Substitutions in a nanobody against 7,8-dihydroneopterin aldolase

The target is 7,8-dihydroneopterin aldolase from Pseudomonadota: MSKEPLPSPTSSSDPKPSQDIAHDARRSATPSPQHAKPPRRIFITNLEILASVGVFEIEHRYEQRVIISLELNVDDTYDGKSERLSDVVDYSELARATEAITQSGHFKLIETLAERIAEMGLKDQRIRDIRVRIEKPDIMPRCSSVGIEITRHRI

The starting nanobody, numbered sequentially along its chain: DVQLVESGGGSVQAGGSLRLSCAASGRTDGIYLMAWFRQAPGKEREFVVAIFLKTGYASYADSVKGRFTISVDNAKDTVYLQMNSLKPEDTAVYYCAAIVPDFGGGSEYAYWGLGTQVTVSS

Folding the sequences together gives this model.
């Protein structure tokens, strides 16, 4: 299964166990109890936005479609029960922020747009990394689109 | 070596309609975008609408959105601009443009027609 459960953390919520650490120290070469859960993946696929982009002067005169996809790996801390939006990364806010950045002015290079979107995403400390894909579907004949994709990690 | 010929301009009263045509000839297979611009006396040439020939996607200036419609007849290398609900502020010379990209050369070529006059009286 792609979602193997992590070992439970210690039983520290139980009455104090007198367990010593000796058998755990023997396993120091294996993953420790600190081994992180697999991340939760959040995505937005093919968000279409009208944008002013391009290096040529005439491209300042009109808007074109850009197609933006985001994939984020976030710390998987949701307990599965609270039903509160604040306990998860809100993909609706990500979409709104992505649109606002994309429409904030003219971008000569879509690489610059991708960097700004990645920077916005990484402001949320729960996000380990973000992949940003930007496509221009309208300009290149004989293909579906052209574009770039970057991945940025929290340092 | 793309030639563009506009037609269909004229005079109309406010609220009326006109249909402009722009026929492209010559080496048209490199054109990726066809556009209409307009220029009123004493003003800069302004964008009206563009259509991307690959997908048929059209991008309109806010001032004409909902009133103007661009379409293309690929078999005839001709674009049309249907202009409805015309206002006196739409009065201008309307220019057709064809854009040919230079992906390797760092420049973009635009071919322009000679323009067609549209006059909207109140």
């Amino acid at each position: 299964m792609s979602k193997e459960p992590l070992p439970s953390p210690t039983s520290s919520s139980d009455p104090k166990p007198s367990q010593d650490i000796a058998h755990d120290a023997r396993r120091s070469a294996t993953p420790s109890p600190q081994h992180a859960k697999p991340p939760r993946r959040i995505f937005i696929t093919n968000l279409e936005i009208l944008a002013s982009v391009g290096v040529f002067e005439i491209e300042h005169r009109y808007e074109q479609r850009v197609i933006i996809s985001l994939e984020l790996n976030v710390d998987d801390t949701y307990d599965g029960k609270s039903e509160r939006l604040s306990d998860v990364v809100d993909y609706s806010e990500l979409a709104r922020a992505t649109e606002a950045i994309t429409q904030s002015g003219h971008f000569k290079l879509i690489e610059t747009l991708a960097e700004r979107i990645a920077e916005m995403g990484l402001k949320d400390q729960r996000i380990r990394d973000i992949r940003v894909r930007i496509e221009k579907p309208d300009i290149m004949p004989r293909c579906s689109s052209v574009g770039i994709e970057i991945t940025r990690h929290r340092i | 070596d793309v030639q563009l010929v506009e037609s269909g301009g004229g005079s109309v009263q406010a609220g009326g309609s006109l249909r402009l045509s722009c026929a492209a000839s010559g080496r048209t297979d490199g054109i990726y975008l066809m556009a209409w611009f307009r220029q009123a006396p004493g003003k800069e040439r302004e964008f009206v609408v563009a259509i991307f020939l690959k997908t048929g996607y059209a991008s309109y200036a806010d001032s004409v959105k909902g009133r103007f419609t661009i379409s293309v007849d690929n078999a005839k290398d001709t674009v049309y601009l249907q202009m409805n609900s015309l206002k006196p502020e739409d009065t201008a010379v309307y220019y057709c443009a064809a854009i040919v990209p230079d992906f390797g050369g760092g420049s973009e070529y635009a071919y322009w027609g000679l323009g067609t006059q549209v006059t909207v009286s109140s």

Every structure and binding outcome here is a computational prediction, not a measurement.

Trial 1. Problem: Would I regret ordering the binder with Leu33→Ser in CDR1 and Thr55→Ser in CDR2? Solution: Probably; predicted binding gets worse. Originally, Leu33 rests against target Tyr62, while Thr55 touches and hydrogen-bonds to target Asp138. Serine offers less nonpolar surface at both sites, which may matter, but the variant has no reliable pose to inspect. The starting design remains the running best.

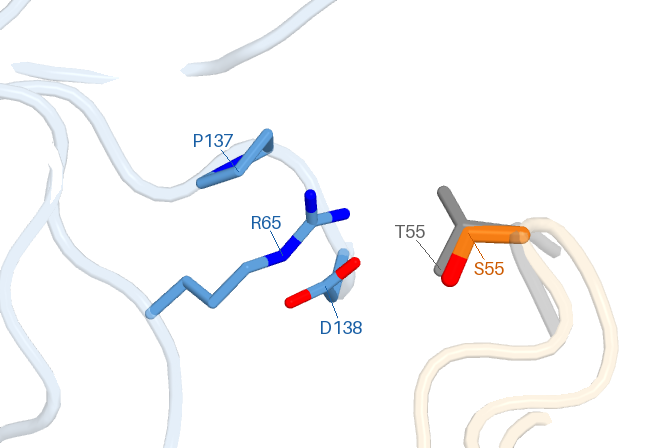
Thr55→Ser overlaid on the earlier pose near target Arg65, Pro137 and Asp138, with the old side chain gray, the new one orange and target residues blue. Throughout, dashed lines are the polar contacts of just the one model drawn; the text follows the consensus of the predictions, so the two can differ.

Trial 2. Problem: Do Lys54→His in CDR2 and Ile99→Ala in CDR3 weaken binding? Solution: Yes, the prediction is that they do. Lys54 hydrogen-bonds to the target backbone at Pro137, Met140, Cys143 and Ser144, and Ile99 leans on target Ile58. Histidine lacks lysine's reach, and alanine loses most of isoleucine's bulk. Either could be responsible, and the variant's placement is uncertain.

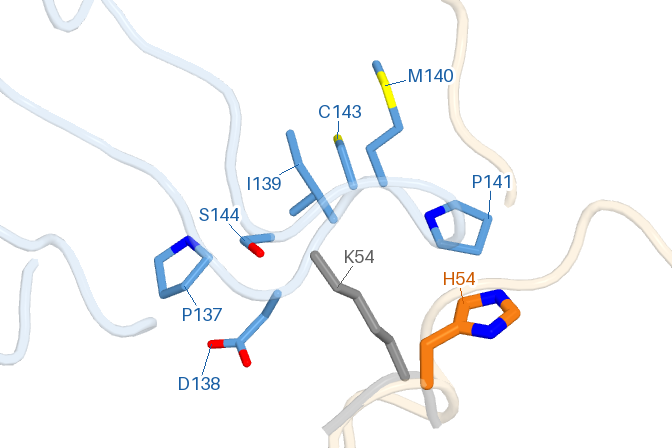
Lys54→His beside target Pro137, Met140, Cys143 and Ser144.

Trial 3. Problem: Should Thr55→Ser with Tyr57→His, both in CDR2, be considered a gain-of-binding variant? Solution: No, it is predicted to lose binding. Tyr57 lies against target Leu50, Arg65 and Asp138. A smaller, more polar ring may cover them poorly, but no dependable pose emerges, and the serine, also present in trial 1, could explain the loss.

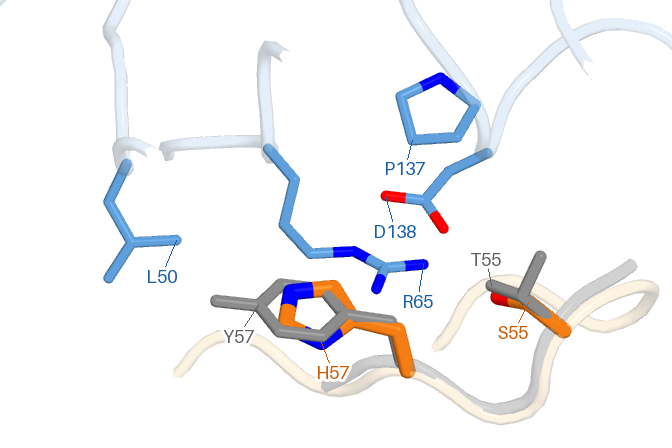
Tyr57→His and Thr55→Ser overlaid on the earlier pose near target Leu50, Arg65 and Asp138.

Trial 4. Problem: Are Phe52→Trp in CDR2 and Phe103→Tyr in CDR3 substitutions I'd regret ordering? Solution: Not really; predicted binding is about the same. Tryptophan meets target Tyr62, Gln64 and Asp138 just as phenylalanine does, suggesting room for a larger ring but no reward. Binder position 103 makes no lasting contact either way. Neither substitution is kept.

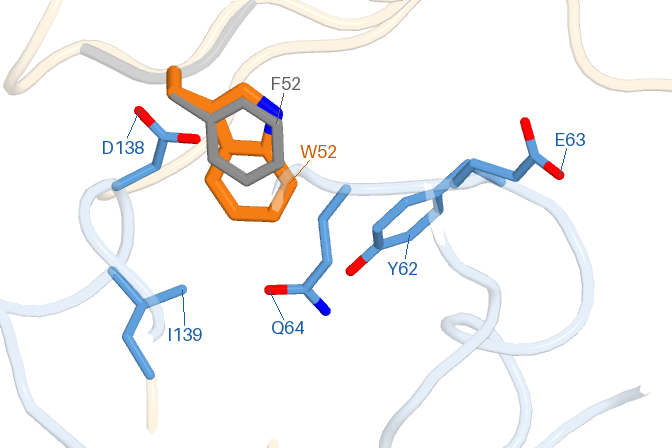
Phe52→Trp near target Tyr62, Gln64 and Asp138, with the old binder overlaid on the new pose.

Trial 5. Problem: Do Thr55→Gly in CDR2 and Glu108→Leu in CDR3 weaken binding? Solution: Yes, computed binding falls. Glu108 touches target Phe56 but sits near the like charge of target Glu59, so leucine looks chemically reasonable. Glycine, however, removes the side chain that bonds to target Asp138. That cost may dominate, though no trustworthy pose confirms it.

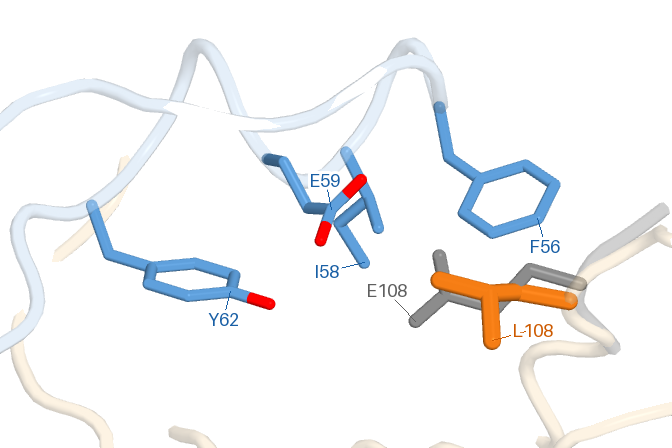
Glu108→Leu overlaid on the earlier pose near target Phe56 and Glu59.

Trial 6. Problem: Should Phe103→Leu with Ser107→Ala, both in CDR3, count as a gain-of-binding variant? Solution: No, the predicted effect is neutral. Binder position 103 still has no steady partner, and position 107 only grazes target Phe56, with or without its hydroxyl. The running best stands.

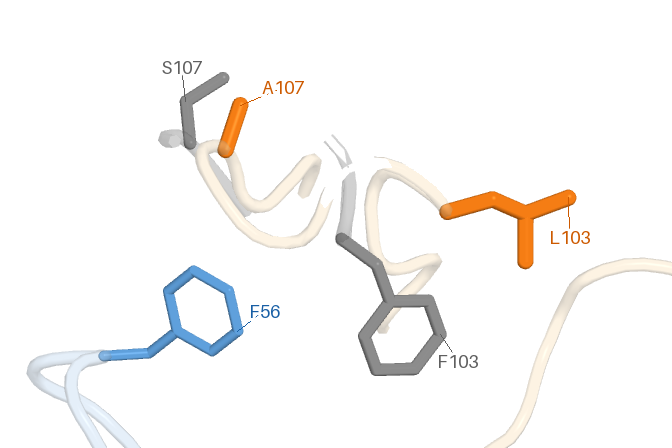
Ser107→Ala and Phe103→Leu shown with target Phe56, with the old binder overlaid on the new pose.

Trial 7. Problem: Would I regret ordering Gly106→Ala with Ser107→Lys in CDR3? Solution: Not really; modelled binding hardly moves. Both positions merely brush target Phe56 before and after. This edge of the interface seems to tolerate an added methyl and a positive charge without using them, and neither is carried forward.

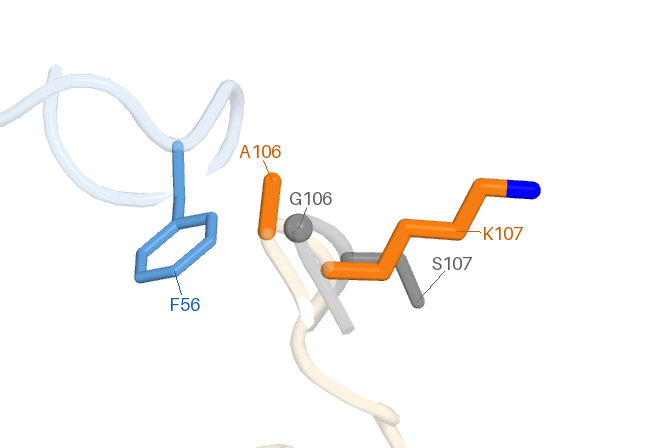
Gly106→Ala and Ser107→Lys near target Phe56.

Trial 8. Problem: Do Thr55→Asn in CDR2 and Ser107→Thr in CDR3 weaken binding? Solution: Yes, predicted binding declines. Asparagine keeps the hydrogen bond to target Asp138 but loses threonine's packing against it, and binder Ser59 loses its bond to the backbone of target Glu63. Position 107 still just skims target Phe56. The likely lesson is that position 55 needs a good fit as well as a hydrogen bond.

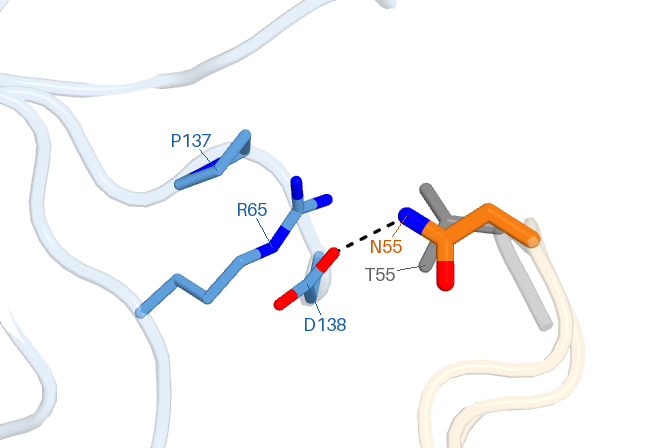
Thr55→Asn near target Arg65, Pro137 and Asp138.

Trial 9. Problem: Is Leu53→Arg with Thr55→Asn, both in CDR2, a gain-of-binding variant? Solution: No, the predicted loss is large. Leu53 has no stable target contact, so its contacts cannot explain the drop. A charged arginine might disturb the loop and compound the altered fit at target Asp138, but the variant cannot be placed with confidence.

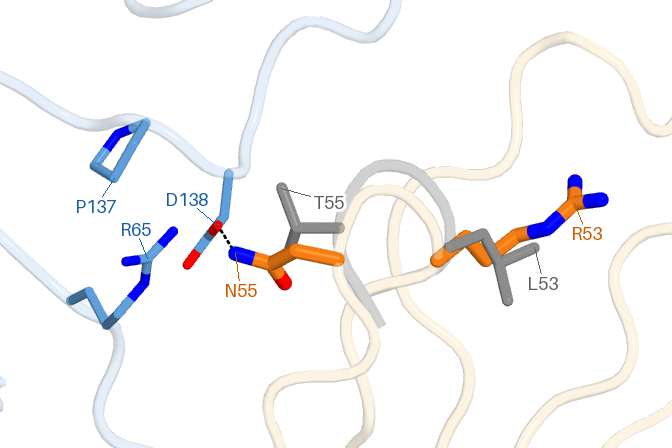
Thr55→Asn and Leu53→Arg shown with target Arg65, Pro137 and Asp138.

Trial 10. Problem: Would I regret ordering Phe52→His in CDR2 with Glu108→Phe in CDR3? Solution: Probably; predicted binding gets far worse, with no convincing pose. Histidine may be too small or polar for the site by target Tyr62 that accepts phenylalanine and tryptophan. Alternatively, a rigid ring at binder position 108 may crowd target Phe56.

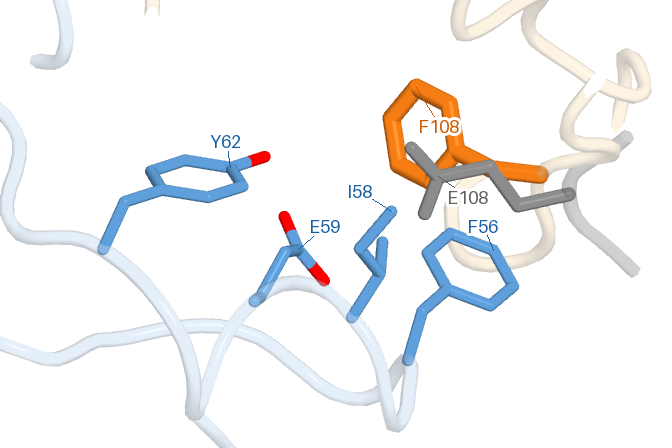
Glu108→Phe overlaid on the earlier pose near target Phe56, Ile58 and Glu59.

Trial 11. Problem: Do Thr55→Asn in CDR2 and Glu108→Asp in CDR3 weaken binding? Solution: Yes, sharply, according to the prediction. Aspartate retains the charge that may repel target Glu59 while offering less chain to lay against target Phe56. This could add to asparagine's apparent cost at target Asp138, though the new contacts are unresolved.

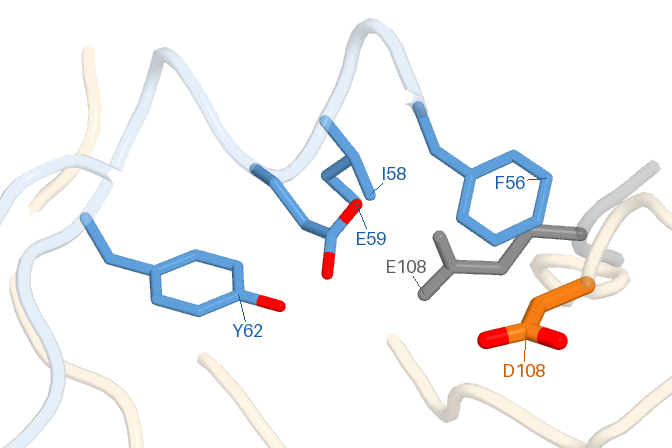
Glu108→Asp overlaid on the earlier pose near target Phe56 and Glu59.

Trial 12. Problem: Should Ser59→Arg in CDR2 with Glu108→Phe in CDR3 be considered a gain-of-binding variant? Solution: No, it loses a great deal of predicted binding and has no settled pose. Long arginine may be unable to reproduce serine's close hydrogen bond to the backbone of target Glu63. Phe108 now appears in two large losses, which is suspicious, but it is never tested alone.

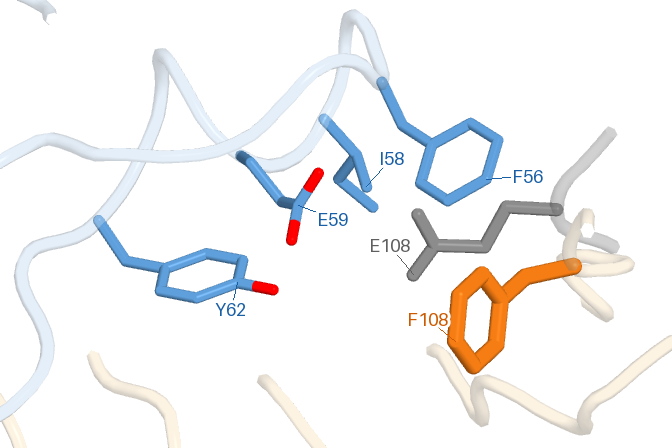
Glu108→Phe overlaid on the earlier pose beside target Phe56, Glu59 and Tyr62.

Trial 13. Problem: Is Ser107→Thr with Glu108→Thr in CDR3 something I'd regret ordering? Solution: Not really; expected binding is essentially unchanged. Thr108 keeps the contact with target Phe56 and removes the like charge near target Glu59, so that repulsion seems minor. Thr107 remains peripheral, and its tolerance here points toward Asn55 as the trouble in trial 8. The starting design is still the running best.

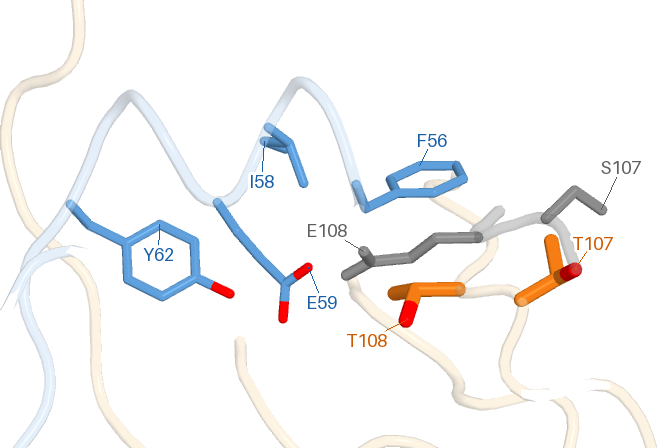
Glu108→Thr and Ser107→Thr near target Phe56 and Glu59.

Trial 14. Problem: Do Leu33→Tyr in CDR1 and Phe103→Tyr in CDR3 weaken binding? Solution: Yes, modelled binding drops. Tyr33 reaches target Ile58 as well as Tyr62, while position 103 stays unengaged, and the pose shifts. Binder Tyr32 gains target Met140 and Pro141, and binder Ala50 gains target Tyr62. However, binder Phe37 loses target Arg61, and binder Lys54 loses its backbone bond to target Met140. The larger ring plausibly wins new contacts at the expense of better ones.

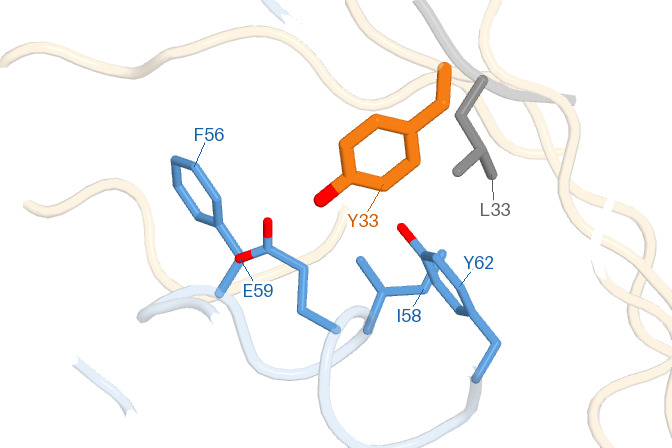
Leu33→Tyr near target Ile58 and Tyr62.

Trial 15. Problem: Is Thr55→Trp in CDR2 with Ser107→Thr in CDR3 a gain-of-binding variant? Solution: No, predicted binding is far weaker, and no credible pose is found. Since Thr107 is tolerated in trial 13, tryptophan is the likelier cause. Its bulky ring probably cannot match threonine's compact fit and hydrogen bond at target Asp138.

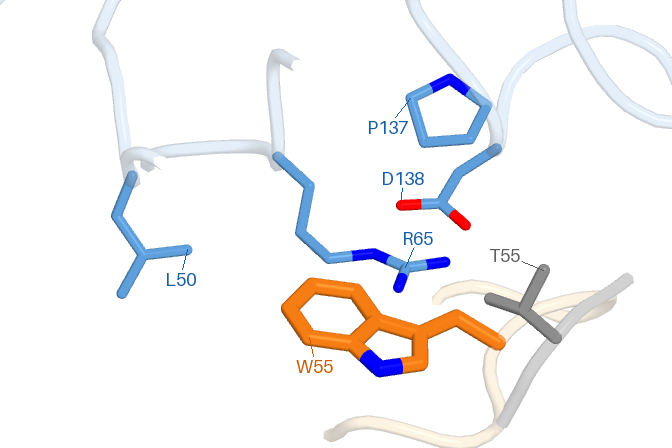
Thr55→Trp near target Leu50, Arg65, Pro137 and Asp138.

Trial 16. Problem: Would I regret ordering Tyr57→Phe in CDR2 with Phe103→Leu in CDR3? Solution: No, predicted binding improves. Phe57 stays against target Leu50 and Arg65 but gives up tyrosine's contact with target Asp138. Leu103 makes no steady contact and brings no gain in trial 6, which hints that position 57 is responsible. A nonpolar ring may avoid the cost of burying a hydroxyl, though the contacts alone do not explain the gain. Both substitutions enter the new running best.

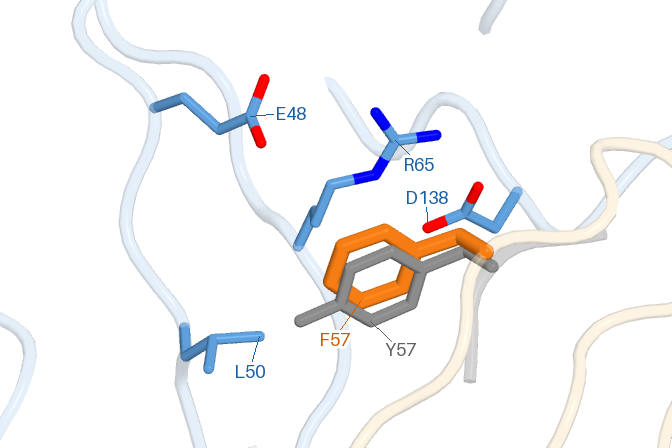
Tyr57→Phe near target Leu50, Arg65 and Asp138.

Trial 17. Problem: Do Val100→Lys and Tyr109→Pro, both in CDR3, weaken the running best's binding? Solution: No, they are predicted to strengthen it. Tyr109 has no steady contact, whereas Pro109 nestles against target Phe56 and Ile58. Binder Glu108 gains a hydrogen bond to the backbone of target Ile58, framework Trp112 reaches that same isoleucine, and binder Phe52 adds target Ile139. Proline may shape the loop to suit this hydrophobic patch. Position 100 engages nothing directly before or after, but an indirect contribution remains possible. Both substitutions are kept.

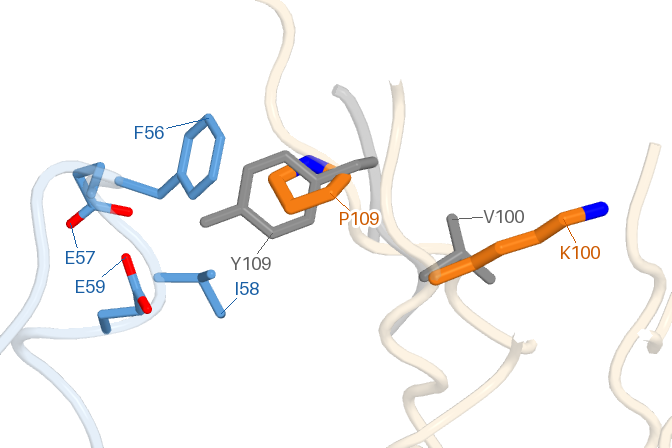
Tyr109→Pro and Val100→Lys shown with target Phe56, Glu57 and Ile58.

The best design overall carries Tyr57→Phe, Val100→Lys, Phe103→Leu and Tyr109→Pro: DVQLVESGGGSVQAGGSLRLSCAASGRTDGIYLMAWFRQAPGKEREFVVAIFLKTGFASYADSVKGRFTISVDNAKDTVYLQMNSLKPEDTAVYYCAAIKPDLGGGSEPAYWGLGTQVTVSS

Its predicted binding is far better than the starting design's, with moderate confidence in the interface.

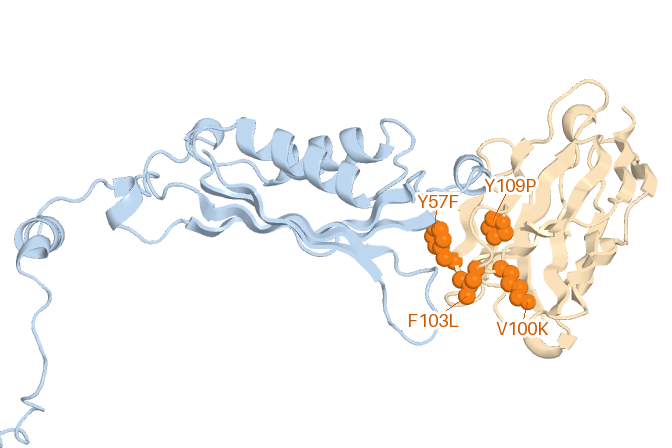
The final complex, with the target pale blue, the binder pale orange and the side chains that differ from the start as orange spheres.

What does this target want? Along its loop from Pro137 to Ser144, the predictions favor a long hydrogen-bond donor, binder Lys54, reaching the backbone, and compact binder Thr55 against target Asp138. They also favor sizeable aromatic rings in CDR2: Phe52 against target Tyr62, Gln64 and Ile139, and Phe57 against target Leu50 and Arg65, with Asp138 again in reach in the final model.

Around target Phe56, Ile58 and Tyr62, the predictions favor nonpolar surfaces from binder Leu33, Ile99, Pro109 and Trp112, with framework Phe37 and Phe47 against target Arg61. Binder Glu108 ends up bonding to the backbone of target Glu57 and Ile58 despite the nearby like charge of Glu57. Binder positions 103, 106 and 107 appear permissive.

The predictions argue against replacing Thr55, since every variant that does so fares worse. They also disfavor variants with histidine at 52, 54 or 57, serine or tyrosine at 33, alanine at 99, arginine at 53 or 59, or phenylalanine, leucine or aspartate at 108. These substitutions all come in pairs, so their individual costs remain uncertain.